# A nanobody against archaeal ribosomal protein uL13

The starting design was a 114-residue nanobody set against uL13, a protein of the archaeal large ribosomal subunit. Nothing was tested at the bench: all structures and effects on binding are model predictions.

Target sequence: MMIFDADGAIFGRVSTTVAKALLKGEDVVVVNAEKIIISGDPTQTVDRFKVRRALVNKANPQHAPHFPRRPDMLVRRMFRGMLPFYKQTGRDAYKRLKVYMEVPTEFEAQMAKATKFEKKVPRKFITILDISRELGWYGNKE

Starting nanobody: QVQLQESGGGLVQAGGSLRLSCAASGSITKIDRMGWYRQAPGKQREFVAISNEYTTLYAGSVKGRFTISRDNAKNTVYLQMNSLEPEDTAVYYCNVDADDEEYWGQGTQVTVSA

Folding the sequences together gives this model.
Amino acid sequence: MMIFDADGAIFGRVSTTVAKALLKGEDVVVVNAEKIIISGDPTQTVDRFKVRRALVNKANPQHAPHFPRRPDMLVRRMFRGMLPFYKQTGRDAYKRLKVYMEVPTEFEAQMAKATKFEKKVPRKFITILDISRELGWYGNKE
Amino acid sequence: QVQLQESGGGLVQAGGSLRLSCAASGSITKIDRMGWYRQAPGKQREFVAISNEYTTLYAGSVKGRFTISRDNAKNTVYLQMNSLEPEDTAVYYCNVDADDEEYWGQGTQVTVSA
């Protein structure tokens, strides 16, 4: 099992590293997923997620899960796009992935061994948390 | 053309506070990002605090002590620096991304004495 601390990390770096570990057969835990940074123009990024959510929800209104708004579920769904989901190996890899907001109590002792990422702030950016809020998620005062 | 006017630096004792300000003037349609970087002698320039329309980020070393804020009517960004330590001593640079162009201030010295 590998634990990745995604706090302040750029999504592309996190997703590539996580996907490689999953495809090697590792169980993967990602924490602080809401603090992941998406590089690029923030307004265009928000609009892209809104469009994608609207298309998915209309295509399967009765029988498909909605495109998620909650940061951990959103990030997990985005990692799916980095896996060869048309193959059993990609689907099995996805099953080994767990994604969390913040750091769950059960993993606090293991954070000293967590893989960390370089924290470079791009010129244009938005966090997963703020994307989730723009999609309508408010966290129920967790 | 955009011009940046920084102010608020100076000498302060450890535990003290300073408020930096940076006003952007000129022909500006949209400010995409405003923020602060700093450079201590002999060190690389480092990110301090950045704010865009959706997100505010702080460097780990200043989180909880520094607060960035914006007055959009004046195109001005502020950095409230509390609980200052000698390691906060640096030249602080305003950084503004406006109309797809990046601008840097001249820098303002902040010195924190023990």
């Amino acid at each position: 099992m590998m634990i990745f601390d995604a706090d302040g990390a750029i999504f592309g770096r996190v997703s590539t590293t996580v996907a490689k570990a999953l495809l090697k057969g590792e169980d993967v835990v990602v924490v602080n997923a809401e603090k992941i940074i998406i590089s690029g123009d923030p307004t265009q990024t928000v609009d892209r997620f809104k469009v994608r959510r609207a298309l998915v929800n209309k295509a399967n209104p009765q029988h498909a899960p909605h495109f998620p708004r909650r940061p951990d579920m959103l990030v997990r769904r985005m990692f799916r796009g980095m896996l060869p989901f048309y193959k059993q190996t990609g689907r099995d890899a996805y099953k080994r992935l767990k994604v969390y907001m913040e750091v769950p109590t059960e993993f606090e002792a293991q954070m000293a061994k967590a893989t960390k990422f370089e924290k470079k702030v791009p010129r244009k950016f938005i966090t997963i948390l703020d994307i989730s809020r723009e999609l309508g998620w408010y966290g129920n005062k967790e | 053309q955009v011009q940046l006017q920084e102010s608020g630096g100076g000498l302060v004792q450890a535990g003290g506070s300073l408020r930096l300000s940076c006003a952007a003037s000129g022909s500006i349609t949209k400010i995409d990002r405003m923020g602060w970087y700093r450079q201590a002698p002999g060190k690389q320039r480092e990110f301090v605090a950045i704010s865009n329309e959706y997100t505010t980020l702080y460097a780990g070393s200043v989180k909880g002590r520094f607060t960035i804020s914006r007055d959009n009517a004046k195109n001005t960004v502020y950095l409230q620096m509390n609980s200052l330590e000698p390691e906060d001593t640096a030249v602080y640079y305003c950084n503004v991304d406006a109309d797809d162009e990046e601008y840097w201030g001249q820098g303002t010295q902040v010195t924190v004495s023990a």

Residues are numbered sequentially along each chain, without an antibody numbering scheme. The binder's CDR2 lay along the target's F125 strand and reached the helix bearing D130 and E134. Its CDR1 and CDR3 met the target's basic R123–K124 loop, while framework residue F47 rested on the target's V121. Each round began from the baseline, the best design up to that point.

## CDR2 and the target's D130

Round 1 made T55->L, replacing a CDR2 threonine that touched the target's F125 and hydrogen-bonded to its D130. With this mutation, the binder likely ranked far below the baseline. No reliable pose emerged. Leucine has no hydroxyl to offer D130, and a greasy group probably sat poorly beside that charge.

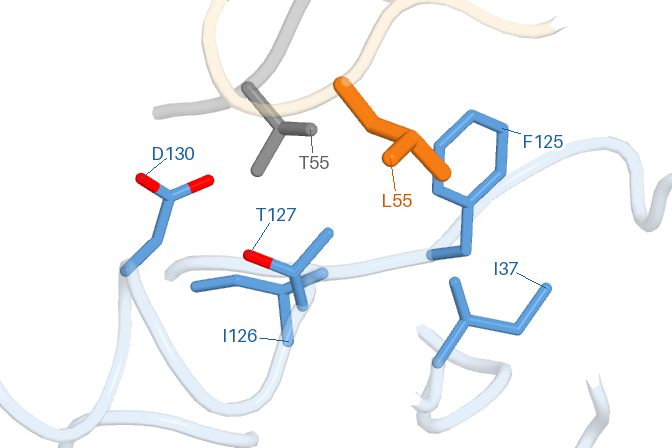
T55->L near the target's F125, T127 and D130, with the old side chain gray, the new one orange and target residues blue. These views use one predicted model apiece and draw its polar contacts as dashes; the text goes by what most predictions agree on, which may be fewer bonds.

Round 2 combined R33->S/Y54->N/D97->N. The binder's R33 had leaned on the target's R123, its D97 had formed a salt bridge with that same arginine, and its Y54 had touched target residues P42, T43, V46, I126 and E134. The set was predicted to be detrimental to binding, and the model could not place the binder with confidence. Lost packing and a lost charge pair were both possible causes.

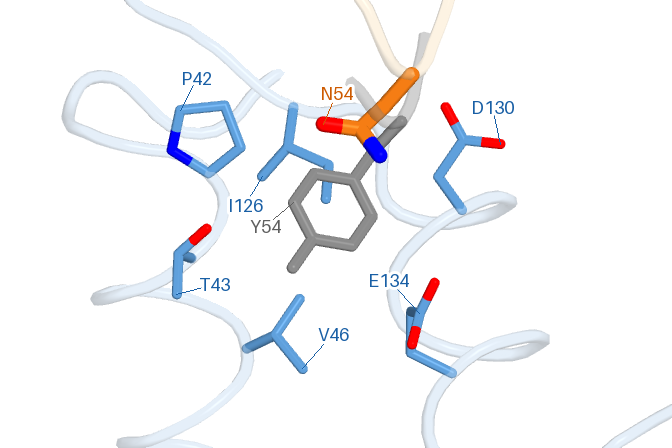
Y54->N with the target's P42, T43, V46, I126 and E134.

Round 3 tried T55->H, again at the threonine contacting the target's F125 and D130. Per the model, it probably impaired recognition. The pose was uncertain. Histidine can donate a hydrogen bond, but its ring may have been too large to do so from threonine's place.

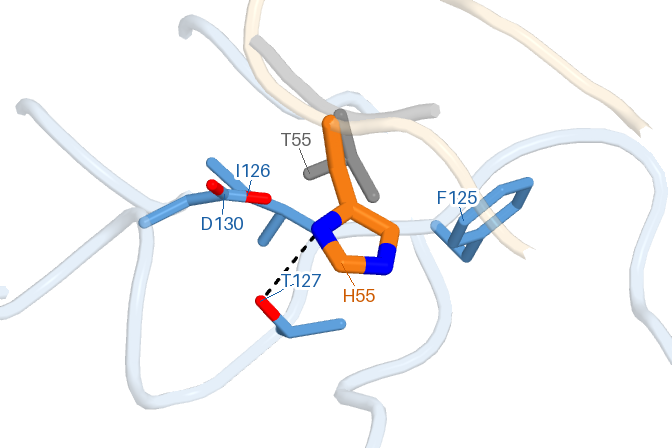
T55->H beside the target's F125, T127 and D130.

## The target's basic loop

Round 4 introduced D100->W in CDR3, where the aspartate had paired with the target's K124 and made a backbone hydrogen bond to its R123. The resulting binder was predicted to rank below the baseline, with no dependable pose. Exchanging an acid for a bulky, neutral ring probably gave up a useful attraction to this positive loop.

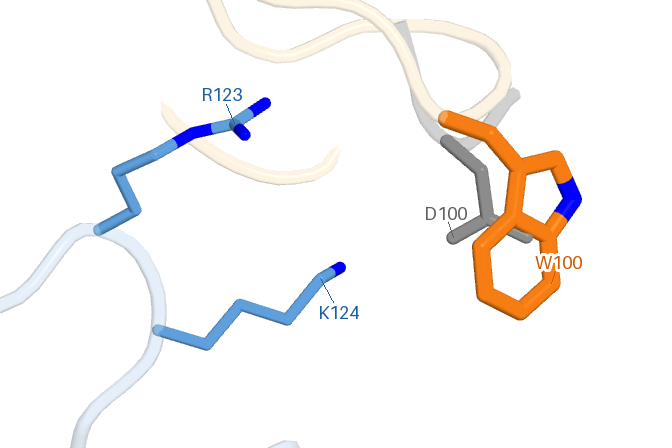
D100->W next to the target's R123 and K124.

Round 5 reversed a CDR1 charge with R33->D, at the arginine lying against the target's R123. This was predicted to be highly detrimental to binding, and the binder's placement became unclear. An acid might seem a natural partner for R123, but aspartate is short, and arginine's reach and packing surface may have mattered more.

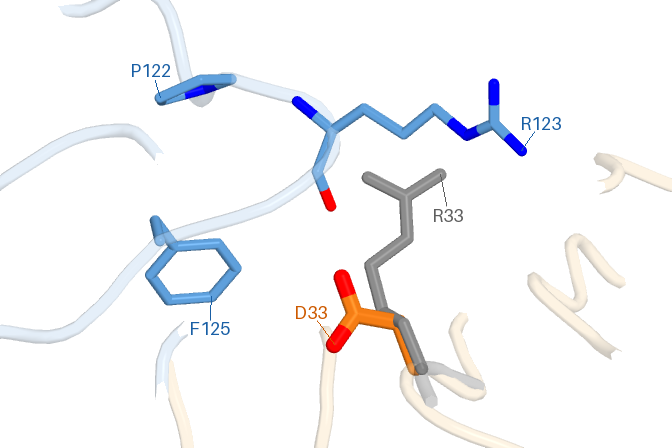
R33->D, with the variant laid onto the earlier design's pose, near the target's P122, R123 and F125.

## CDR2 along the strand and helix

Round 6 tested T55->R, swapping out the hydroxyl bonded to the target's D130. In the model, recognition probably suffered greatly, and no convincing pose was found. Arginine could in principle pair with D130. Taken with leucine and histidine, however, it suggested that this spot suited a small hydrogen-bond donor.

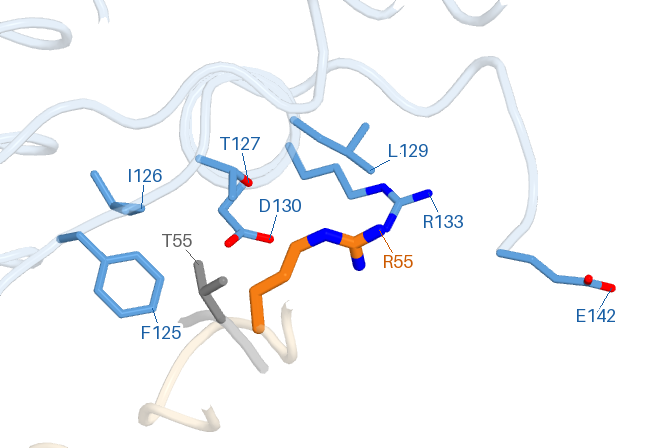
T55->R among the target's F125, T127, D130 and R133.

Round 7 made N52->V/L57->V/E102->R. The binder's N52 had hydrogen-bonded to the backbone of the target's F125, its L57 had covered the target's V121 and F125, and its E102 had only grazed the target's R123. This binder likely ranked far below the baseline and lacked a trustworthy pose. Thinner packing or a new positive charge near R123 could have contributed, but the effects could not be separated.

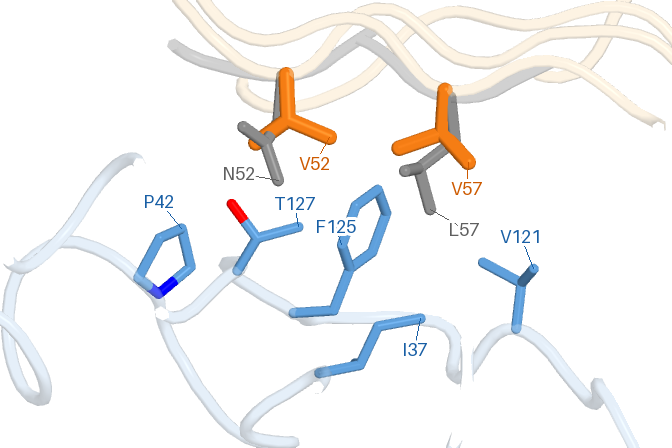
L57->V and N52->V, with the variant laid onto the earlier design's pose, near the target's V121, F125 and T127.

Round 8 tried Y54->M, replacing the tyrosine nestled among the target's P42, T43, V46, I126 and E134. It was predicted to be harmful to binding, and the pose was left unresolved. Methionine is hydrophobic but flexible, and presumably could not stand in for a broad, rigid ring with a polar tip.

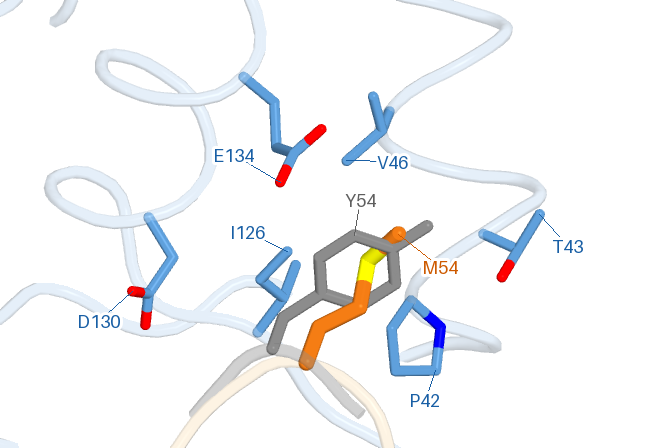
Y54->M amid the target's P42, T43, V46, I126 and E134.

Round 9 brought together R33->G/N52->Y/E102->G. The binder's R33 and, faintly, E102 had touched the target's R123, while its N52 had bonded to the target's F125 backbone. According to the model, these changes probably impaired recognition. No firm pose came out. Removing two side chains while enlarging another offered several explanations, none tested alone here.

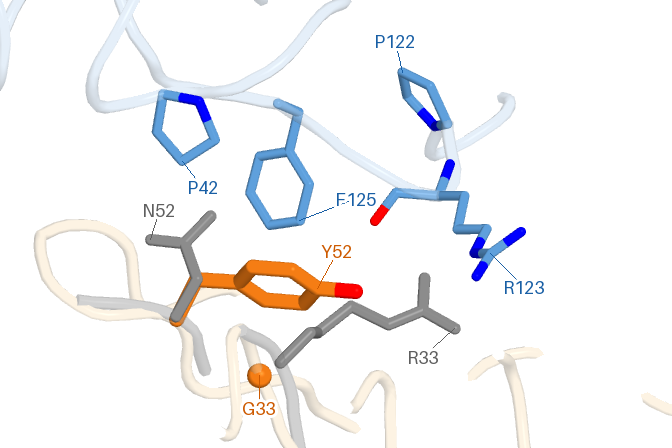
N52->Y and R33->G, with the variant laid onto the earlier design's pose, near the target's P122, R123 and F125.

## Around the target's R123 and F125

Round 10 made D97->M, replacing the CDR3 aspartate that had a salt bridge to the target's R123. With it, the binder likely ranked above the baseline, and the mutation was kept. M97 now lay against R123. Arginine has a hydrocarbon stem as well as a charged tip, and packing there may have been worth more than a salt bridge competing with water.

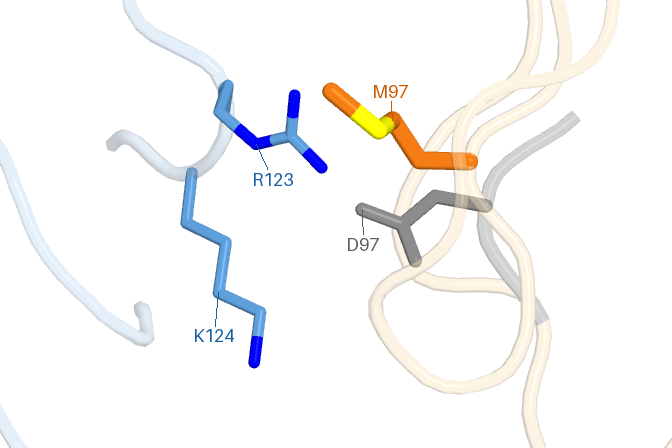
D97->M beside the target's R123 and K124.

Round 11 introduced N52->I, at the asparagine bonded to the target's F125 backbone. This was predicted to be beneficial for binding and joined M97 in the baseline. I52 packed against the target's F125 and D130, and the pose shifted. The binder's R33 moved its hydrogen bond from the backbone of the target's P122 to that of R123, and gained contact with F125. The binder's F47 reached the target's K119, while its Y54 let go of the target's P42 and T43. The gain may have owed as much to this reseating as to isoleucine itself.

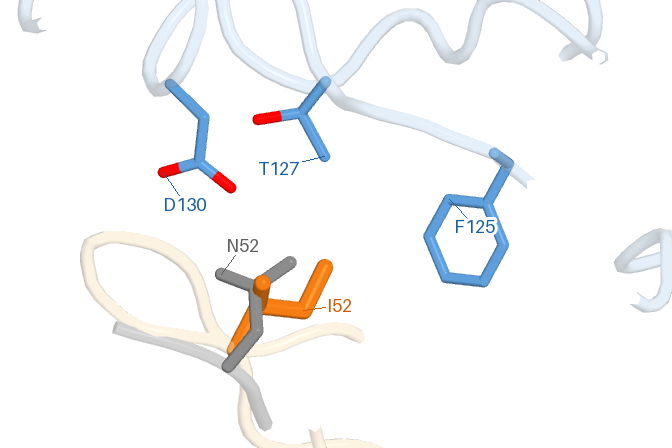
N52->I, with the old binder laid onto the new pose, near the target's F125, T127 and D130.

Round 12 combined I52->T/E53->K/D99->N. The binder's I52 had touched the target's F125 and D130, its E53 had sat near the target's like-charged E134, and its D99 had no consistent contact. Per the model, the trio probably enhanced recognition greatly, and it was carried forward. T52 stayed against F125 while hydrogen-bonding to D130, K53 formed a salt bridge with E134, and N99 still had no steady partner. A hydroxyl and a positive charge both plausibly suited this acidic helix face, though no mutation could be credited individually.

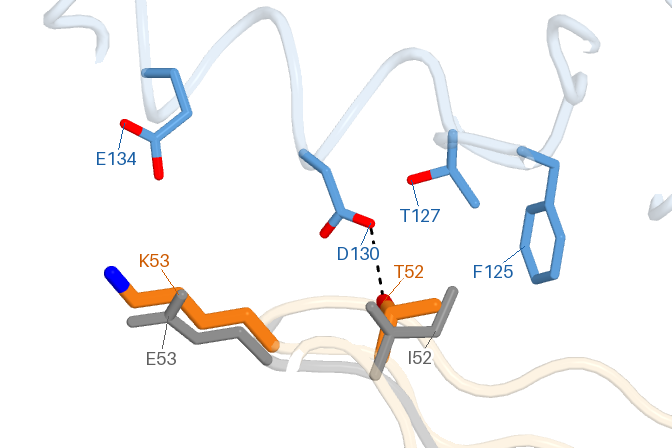
I52->T and E53->K with the target's F125, T127, D130 and E134.

## The helix face and its neighboring strand

Round 13 tried Y54->R. By now the tyrosine rested on the target's L129, D130 and R133, with a backbone hydrogen bond to D130. The variant was predicted to rank far below the baseline and had no credible pose. Arginine may have been repelled by R133 and, like methionine earlier, lacked the aromatic ring.

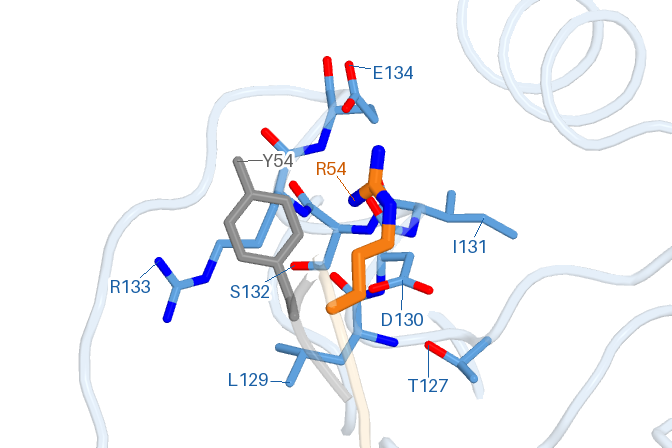
Y54->R, with the variant laid onto the earlier design's pose, near the target's L129, D130, R133 and E134.

Round 14 made T52->L/T55->L/M97->D. Both binder threonines had hydrogen-bonded to the target's D130, with T52 also touching its F125 and T55 bonding to its T127. The binder's M97 only brushed the target's R123 and K124. The combination was predicted to be strongly detrimental to binding, leaving the pose in doubt. Losing both hydroxyls was a plausible cause, consistent with round 1, but restoring D97 may also have counted.

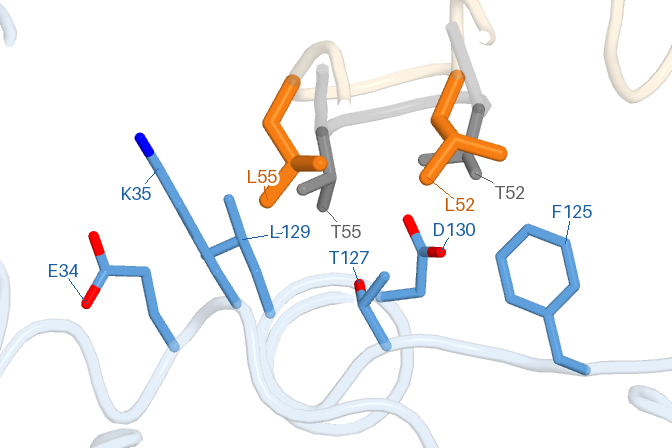
T55->L and T52->L near the target's F125, T127 and D130.

Round 15 tested R33->Y/I50->W/M97->W. The binder's R33 had bonded to the target's R123 backbone and touched its F125, I50 had covered the target's V121 and F125, and M97 had lightly contacted the basic loop. By the model's account, recognition was probably much impaired. Yet Y33 and W50 kept their predecessors' contacts, W97 packed against the target's K124, and the binder's D32 reached the target's P42. The binder's T55 did lose its hydrogen bond to the target's D130. The bulky rings may have nudged CDR2 out of place, although the contacts did not fully explain so large a drop.

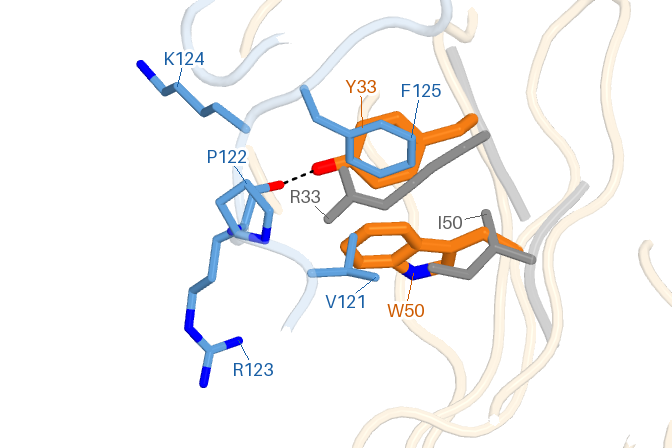
R33->Y and I50->W with the target's V121, R123 and F125.

## The interface as a whole

The best design came from round 12 and carried N52->T/E53->K/D97->M/D99->N relative to the start. It was predicted to be a far better binder than the starting nanobody, with a confidently modelled interface.

Final nanobody: QVQLQESGGGLVQAGGSLRLSCAASGSITKIDRMGWYRQAPGKQREFVAISTKYTTLYAGSVKGRFTISRDNAKNTVYLQMNSLEPEDTAVYYCNVMANDEEYWGQGTQVTVSA

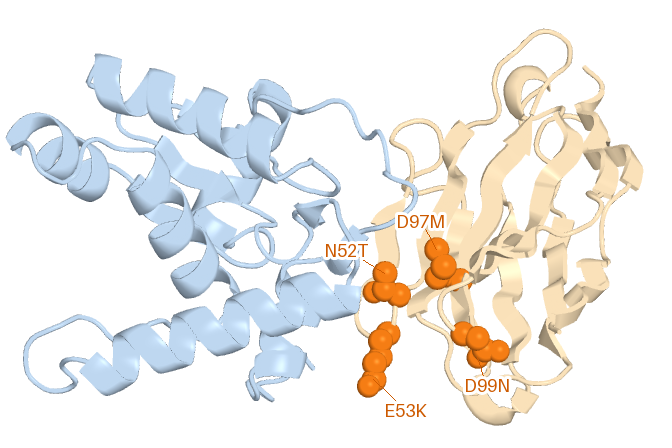
The whole final complex, with the target pale blue, the binder pale orange and side chains that differ from the start as orange spheres.

The predictions favored a CDR2 fitted closely to the target's strand and helix. That meant small hydroxyl side chains at binder positions 52 and 55 for the target's D130, lysine at 53 opposite its E134, and tyrosine at 54 across its L129 and R133. Support for T52 and K53 came from a combined change. The binder's F47, I50 and L57 supplied hydrophobic cover along the target's V121 and F125.

At the target's basic loop, the predictions favored a long arginine at binder position 33 and methionine over aspartate at 97. The binder's E102 ended up paired with the target's R123. Aspartate was preferred to tryptophan at binder position 100, but only in the starting pose, and it finished near the target's like-charged D41.

The changes to avoid, as modelled, were larger side chains at binder position 55, loss of the ring at 54, a short acid at 33, and bulky aromatics introduced together at 33, 50 and 97.